# A nanobody against a helical face of a nucleotidyl transferase domain

A surface that mixes exposed hydrocarbon and aromatic side chains with carboxylates poses a double problem: a binder must cover the nonpolar groups without stranding the charges. Such a site lay on a nucleotidyl transferase domain-containing protein from unclassified Candidatus Omnitrophota. Every structure and every judgment of binding here came from computational prediction, with nothing measured.

Target sequence: MKAAILCTDYGGRTLSLTANKPKALLPVRGRPIIEFIVRKVQLLEEVDKIFIVTNHRFYSEFKKWQENFFSKKPIDLIDSNTDGLGNNSGVIKWLVFLIEKGKIDDDLIVIDGNNLFDFDLSAFIKFAKGEYSKNVVGVYNLNGKFKSNRFDIVKLDDKKRIVDFLKNSPRGNSLKFVSTCICFFPKEKLFLFKEYINKRGEAEKIDSYLEWLIKKDEVFGFEFHGNWINVRDLDSYTEAIFIF

Starting nanobody: QVQLVESGGGSVQAGGSLRLSCAASGQTSSIFSIGWFRQAPGKEREGVAALIIKSGRTYYADSVKGRFTVSLDNAKNTVYLQMNSLKPEDTALYYCAAMVVDDDDGSVSIVYSYWGQGTQVTVSA

Predicted complex (target, then binder):
């Protein structure tokens, strides 16, 4: 199994504090956010390589981090060759390139590099690889937490299949699931990334692929419990500093 | 430039209460958030609680949720940390710190860059 950590966001999108530093290298308790992700991924015995995808602007900063970080798993740092602020080269196009050139001939876990979480990934992988391998997205129940109206809501059916994404939903009275952008894709289903590019062109985020994918194949939701923060602005970064 | 002065530390028995104050002066309009941090002997400094100045939104470490409350007095430029149901594990040097917006280029400091001198809190069993 391979892991891909997506670190292609620029600070010019939604997070004003990142003009000089990528979000995944922002410090939390004296460590970059990316270290929290890698520490969880490297505990998965089935993972034999980690890819970290970054844009050209920040490649050298990730390189410096990598040179000073001991990892139990090999890490390949990949320059997505995106041309800067407002980039639209899309992580999905890069994933297609990697898959087609024989670099990934295996199951793939994909994680947004702006994620902070304290839960283990072993149960998620066990669920995804059960009797048959399936597309799985980690979901998180906000449970009426203050930030719930800032996320797209994931709608699940009785079999835990994702049936819809509800964009910019108003603050509701009921429990809400959101996508964590922690995903598992079986080896046999990786061809769908290329189908997406052929039909839709480029995408900046894995979320755009997932919204398309639920119309083409089954995608299951796996509920994570614990603490999860997607660091996207000063508020969520402040929360991350004090929760983690 | 921002200056921060903590006060209100001291010694209490377990189960007691203290209120810390963080008085801000200087370019206080540039402050995005005030955070409380603590460092116990032999341990790394950790975040305790924060307040976002404009929104009033607050965040707490899991170890203090339900026991500590952060609040703001805008008229006095002072942030308070009310500490209830204190435990011996809360014994530490407590700091307040400010995260600021740079008004020259619109960038924001990515860390708490202004720190007070600290105030000692000691909780006896």
């Amino acid at each position: 199994m391979k892991a891909a950590i997506l670190c292609t966001d620029y600070g010019g999108r939604t997070l004003s504090l990142t003009a000089n530093k990528p979000k995944a290298l922002l410090p939390v308790r004296g460590r970059p956010i990316i270290e929290f992700i890698v520490r969880k991924v490297q505990l998965l015995e089935e993972v034999d390589k980690i890819f970290i995808v970054t844009n050209h602007r920040f490649y050298s900063e990730f390189k410096k981090w990598q040179e000073n970080f001991f990892s139990k798993k090999p890490i390949d740092l990949i320059d997505s060759n995106t041309d800067g602020l407002g980039n639209n080269s899309g992580v999905i196009k890069w994933l297609v390139f990697l898959i087609e050139k024989g670099k990934i001939d295996d199951d793939l876990i994909v994680i947004d590099g702006n994620n902070l979480f304290d839960f283990d990934l072993s149960a998620f992988i066990k669920f995804a690889k059960g009797e048959y391998s399936k597309n799985v997205v980690g979901v998180y129940n906000l449970n009426g937490k203050f930030k719930s109206n800032r996320f797209d809501i994931v709608k699940l059916d009785d079999k835990k299949r994702i049936v819809d994404f509800l964009k910019n939903s108003p603050r509701g009275n009921s429990l809400k699931f959101v996508s964590t952008c922690i995903c598992f894709f079986p080896k046999e289903k990786l061809f769908l990334f290329k189908e997406y590019i052929n039909k839709r062109g480029e995408a900046e985020k894995i979320d755009s692929y997932l919204e398309w994918l639920i119309k083409k194949d089954e995608v299951f939701g796996f509920e994570f419990h614990g603490n999860w923060i997607n660091v996207r602005d000063l508020d969520s970064y402040t929360e991350a500093i004090f929760i983690f | 430039q921002v200056q921060l002065v903590e006060s209100g530390g001291g010694s209490v028995q377990a189960g007691g209460s203290l209120r810390l104050s963080c008085a801000a002066s200087g370019q206080t309009s540039s402050i995005f958030s005030i955070g409380w941090f603590r460092q116990a002997p032999g341990k790394e400094r950790e975040g305790v609680a924060a307040l976002i100045i404009k929104s009033g939104r607050t965040y707490y470490a899991d170890s203090v949720k339900g026991r500590f409350t952060v609040s703001l007095d805008n008229a006095k430029n002072t942030v308070y940390l009310q500490m209830n149901s204190l435990k011996p594990e809360d014994t530490a040097l407590y700091y307040c710190a400010a995260m600021v917006v740079d008004d020259d280029d619109g960038s924001v400091s990515i860390v708490y860059s202004y720190w007070g001198q600290g105030t000692q809190v000691t909780v006896s069993a």

Residues were numbered sequentially along each chain, without an antibody scheme. The site centred on a helical stretch from Leu234 to Ile243, with Leu17 and Leu26 nearby. Each design was compared with the baseline, the best design up to that point.

## CDR3 at Leu17 and Ile241

The first design combined I110L and Y112F in CDR3, and the modelled interface deteriorated. The binder's Ile110 had packed against the target's Leu17 and Leu26 and made a backbone hydrogen bond to Tyr237, while its Tyr112 lay against Ile241 and Phe242. The variant could not be placed reliably, so the cost could not be assigned to either the altered branching or the lost hydroxyl.

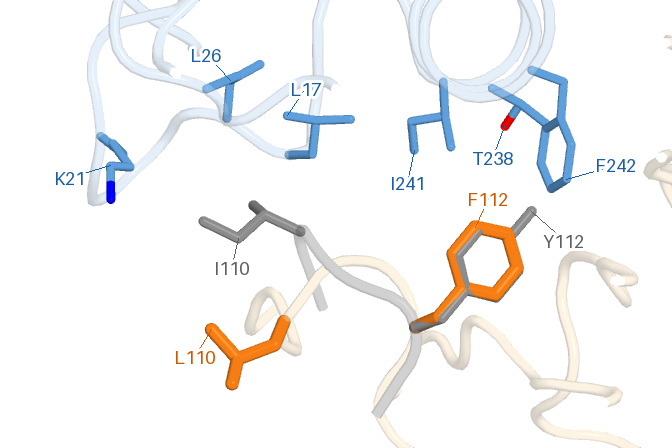
I110L and Y112F, laid onto the earlier pose near Leu17, Leu26, Ile241 and Phe242, with old side chains gray, new ones orange and target residues blue. Throughout, dashed lines are the polar contacts of just the one model drawn; the discussion ignores those that don't recur across predictions.

## CDR1 at Thr238 and Leu234

With S33K in CDR1, computed binding went down sharply. Ser33 had only grazed the target's Thr238, and the lysine variant gave no dependable complex. A long, charged side chain may have been hard to accommodate there.

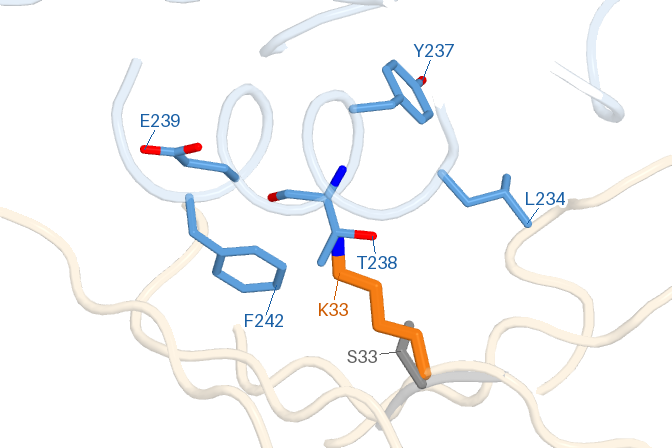
S33K, laid onto the earlier pose near Tyr237, Thr238 and Phe242.

Next door, F32L was strongly disfavored by the calculation. The binder's Phe32 had rested on the target's Leu234. Leucine kept the nonpolar character but gave up the broad, flat ring, and the pose became uncertain.

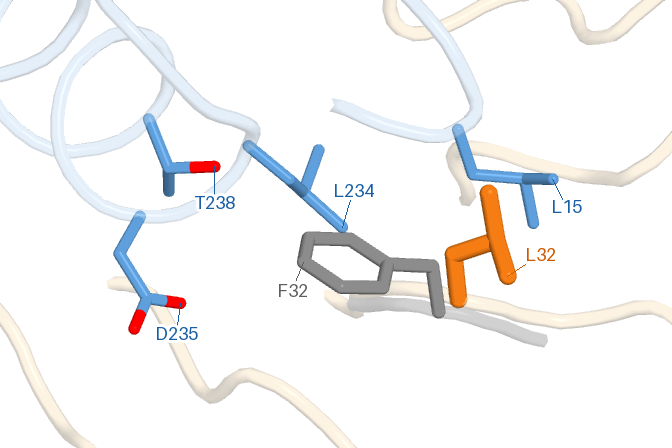
F32L near Leu234, Asp235 and Thr238.

F32V was likewise expected to reduce affinity greatly. Valine, shorter still, yielded no trustworthy arrangement against Leu234, suggesting that hydrophobicity alone was insufficient.

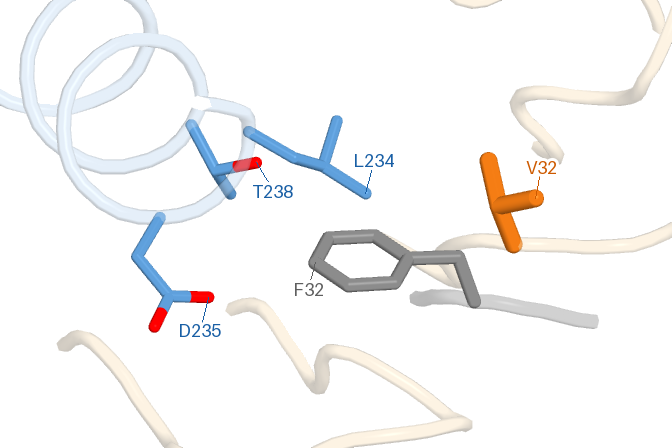
F32V near Leu234, Asp235 and Thr238.

## The CDR3 backbone

When S109G was introduced, the modelled interface improved, and this design became the baseline. Neither serine nor glycine made a persistent contact with the target, so contacts did not explain the gain. Glycine permits backbone angles that other residues resist, which may have helped CDR3 settle.

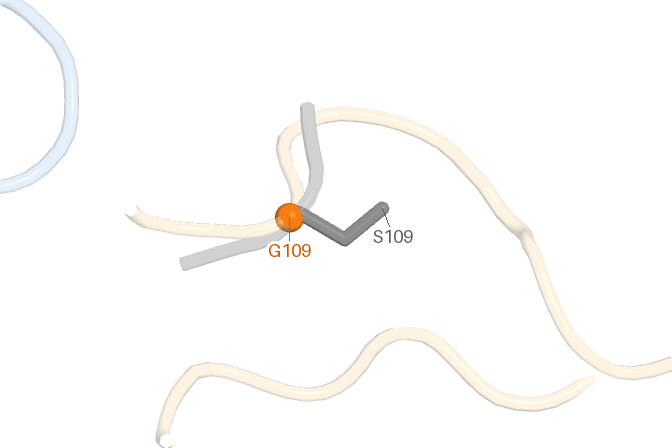
S109G, with no target residue close enough to be drawn.

## CDR2 at Asp235 and Phe242

Y59D in CDR2 sent computed binding steeply down. Tyr59 had hydrogen-bonded to the target's Asp235 and packed against Thr238 and Glu239. The aspartate variant had no reliable pose, plausibly because it removed the ring and brought a negative charge toward acidic residues.

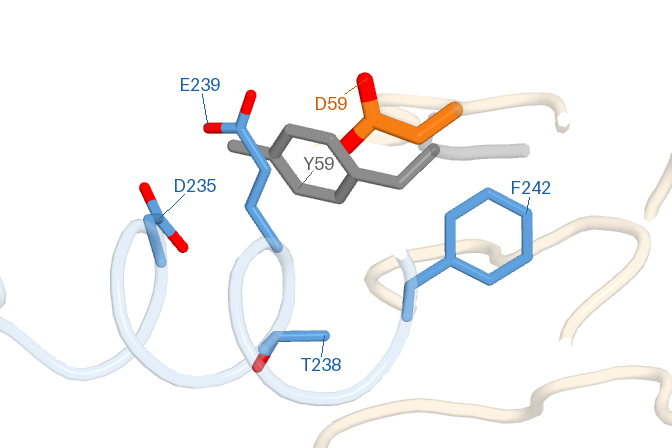
Y59D near Asp235, Thr238, Glu239 and Phe242.

The calculation also heavily disfavored A50Y. The methyl group of the binder's Ala50 had already reached the target's Phe242. With tyrosine the complex was poorly defined, probably for lack of room for another ring.

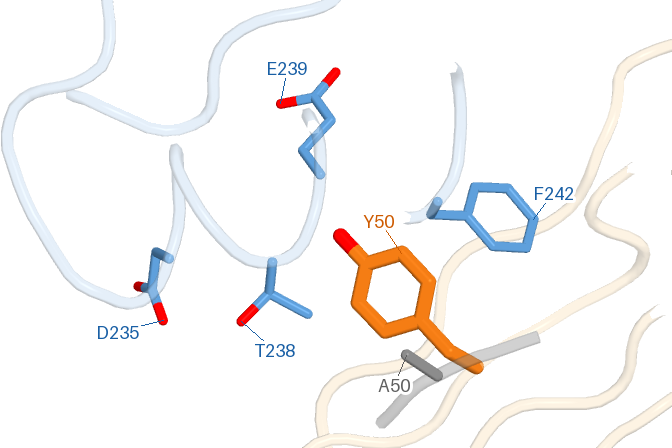
A50Y near Thr238, Glu239 and Phe242.

A design pairing A50M with R57K was expected to reduce affinity substantially. The baseline had Ala50 against Phe242 and a salt bridge from the binder's Arg57 to Asp235; the variant's contacts could not be established. Methionine added bulk, and lysine kept the charge but lost the guanidinium group's reach and hydrogen-bonding geometry. Either could have been responsible.

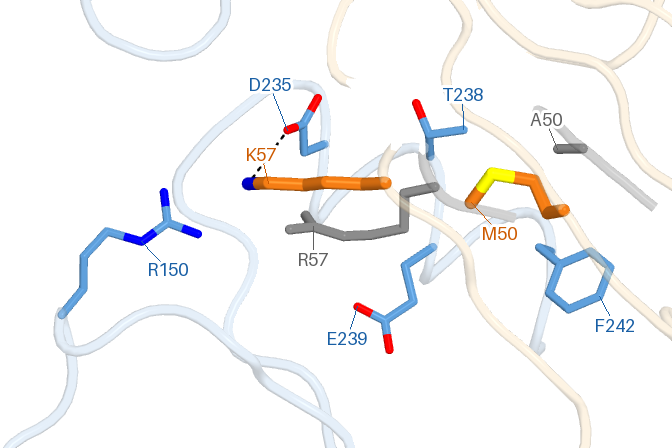
A50M and R57K near Arg150, Asp235 and Phe242.

## CDR3 at Ser16 and Tyr237

S107L and I110D were made together in CDR3, and computed binding went up. Ser107 had brushed the target's Asn20, whereas Leu107 brushed Ser16. Asp110 gave up the isoleucine's packing on Leu17 and Leu26 and found no steady partner, but the binder's Val111 now packed against Tyr237. The loop had apparently rearranged, although neither replacement could be credited alone. Both entered the baseline.

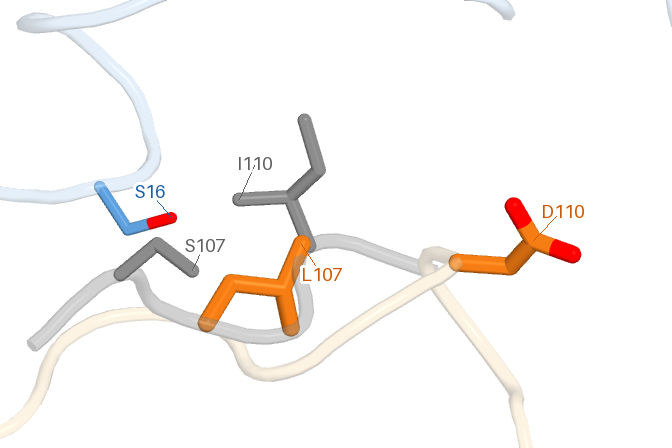
S107L and I110D near Ser16, with the old binder laid onto the new pose.

## Side chains facing Thr238, Phe242 and Leu234

With S33V and G35P in CDR1, the modelled interface deteriorated severely. Ser33 had lightly touched the target's Thr238, and Gly35 its Phe242; the variant found no convincing placement. Valine's branching or proline's backbone constraint could each have disturbed this close approach.

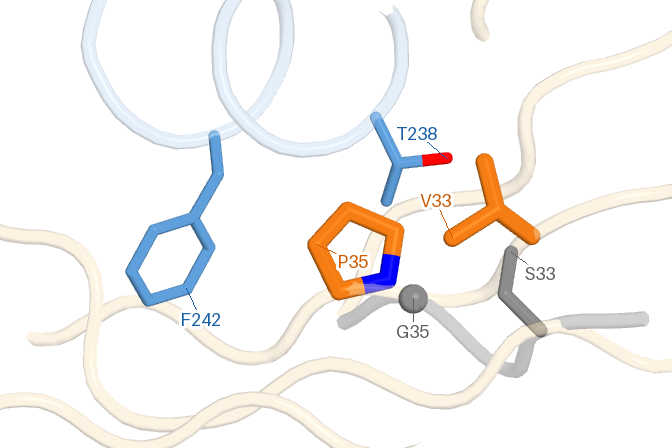
S33V and G35P near Thr238 and Phe242.

S33G, made alone, was strongly disfavored too. Removing the side chain beside Thr238 left the pose unresolved, so excess bulk could not account for every loss at this position.

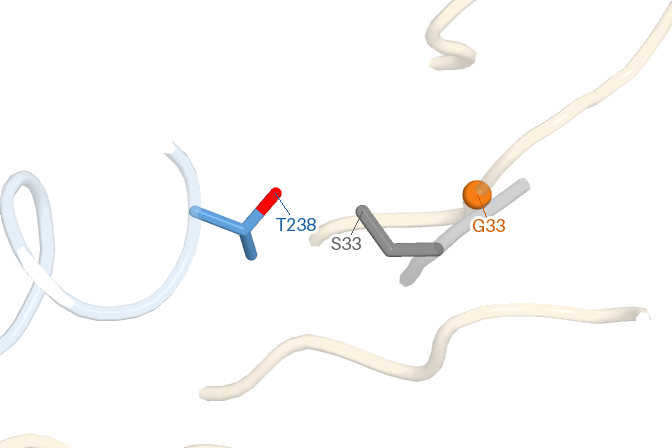
S33G near Thr238.

The conservative S33T also brought a large fall in computed binding. Threonine kept the hydroxyl and added only a methyl group, yet no secure pose emerged. The faint contact with Thr238 did not explain such sensitivity; serine's particular size and polarity may have supported the binder's local structure.

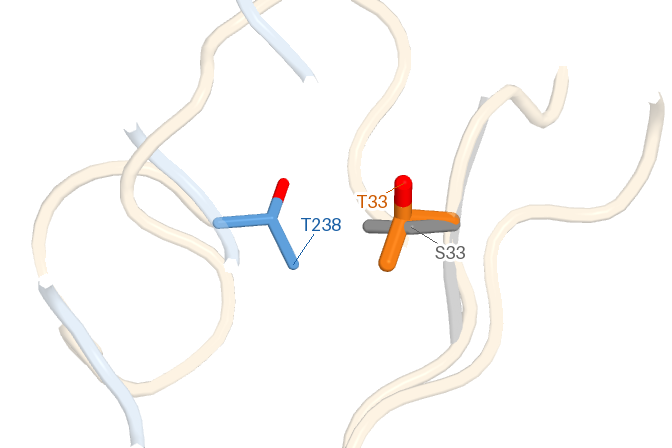
S33T, laid onto the earlier pose near Thr238.

In CDR2, A50I was expected to reduce affinity by a wide margin. Isoleucine should chemically suit the target's Phe242, but the complex could not be modelled with confidence. Every replacement tried for Ala50 was larger, consistent with a tight space.

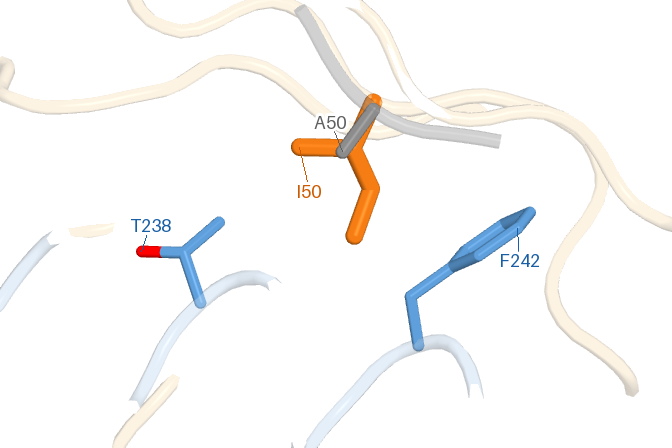
A50I near Thr238 and Phe242.

Back in CDR1, F32I made the modelled interface much worse. Phe32 by now packed against both Leu234 and Asp235 of the target, and isoleucine, like the other aliphatic replacements, left the binder's position in doubt.

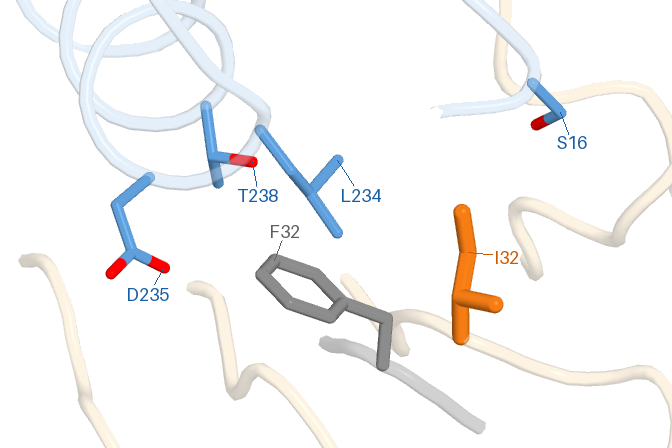
F32I near Leu234, Asp235 and Thr238.

Computed binding dropped steeply with F32N as well. A small polar amide was a poor match for Leu234, and no credible pose resulted. All the replacements at this position lacked the aromatic ring, whose size and shape therefore seemed important.

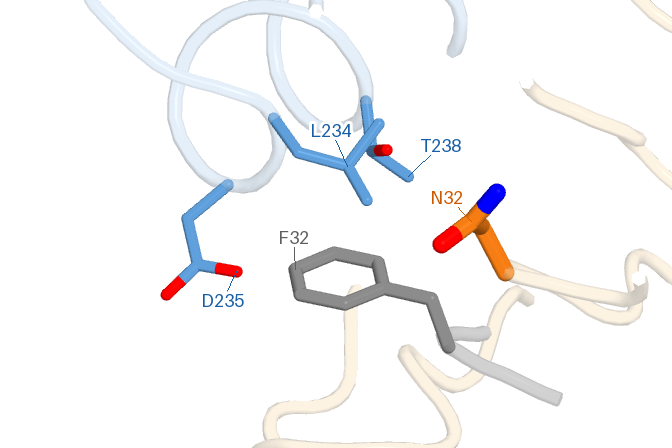
F32N near Leu234, Asp235 and Thr238.

## CDR3 at Tyr237 and Ile241

V111G in CDR3 was favored by the calculation and was carried forward. Val111 had packed against the target's Tyr237, while glycine only skimmed Tyr237 and Ile241. Elsewhere, however, the binder's Met99 gained packing on Tyr237, Val101 met Leu234, and Asp105 formed a backbone-to-backbone hydrogen bond with Ala19. Losing the valine probably let the loop seat itself better, trading a local contact for more widely spread ones.

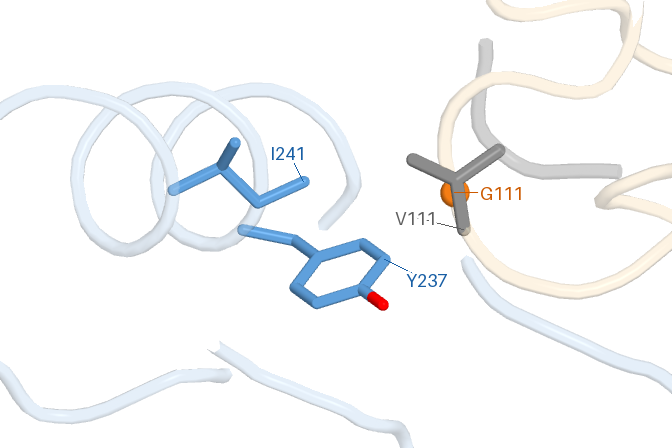
V111G near Tyr237 and Ile241.

## The whole interface

The best design carried S107L, S109G, I110D and V111G, all in CDR3. Its interface was confidently modelled, and its predicted binding was far better than that of the start.

Final nanobody: QVQLVESGGGSVQAGGSLRLSCAASGQTSSIFSIGWFRQAPGKEREGVAALIIKSGRTYYADSVKGRFTVSLDNAKNTVYLQMNSLKPEDTALYYCAAMVVDDDDGLVGDGYSYWGQGTQVTVSA

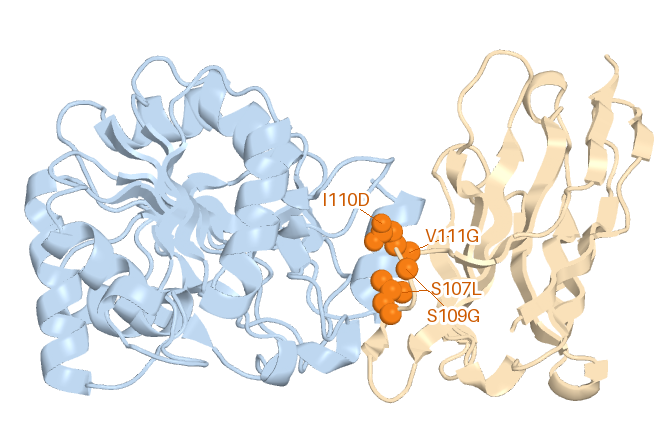
The final complex, with the target pale blue, the binder pale orange and side chains that differ from the start as orange spheres.

In this model, the binder's Leu107 packed on Leu234 and Tyr237 and shared a backbone hydrogen bond with Leu17. Its Asp110 formed a salt bridge with Lys21 and lay against Pro27. None of these contacts had been evident when the two replacements were introduced.

Overall, the predictions favored aromatic cover for the target's helical face: Phe32 on Leu234, framework Phe37 and Tyr112 on Ile241 and Phe242, and Tyr59 across Thr238 and Glu239. The target's Asp235 was met by a hydrogen bond from Tyr59 and a salt bridge from Arg57, although that arginine also lay near the like-charged Lys147. The binder's Ile52, Met99 and Val101 supplied further nonpolar packing. In CDR3, the predictions favored glycine at 109 and 111, together with the pairing of nonpolar Leu107 and acidic Asp110. They argued against losing the ring at 32, replacing Ser33, enlarging Ala50 or putting an acid at 59.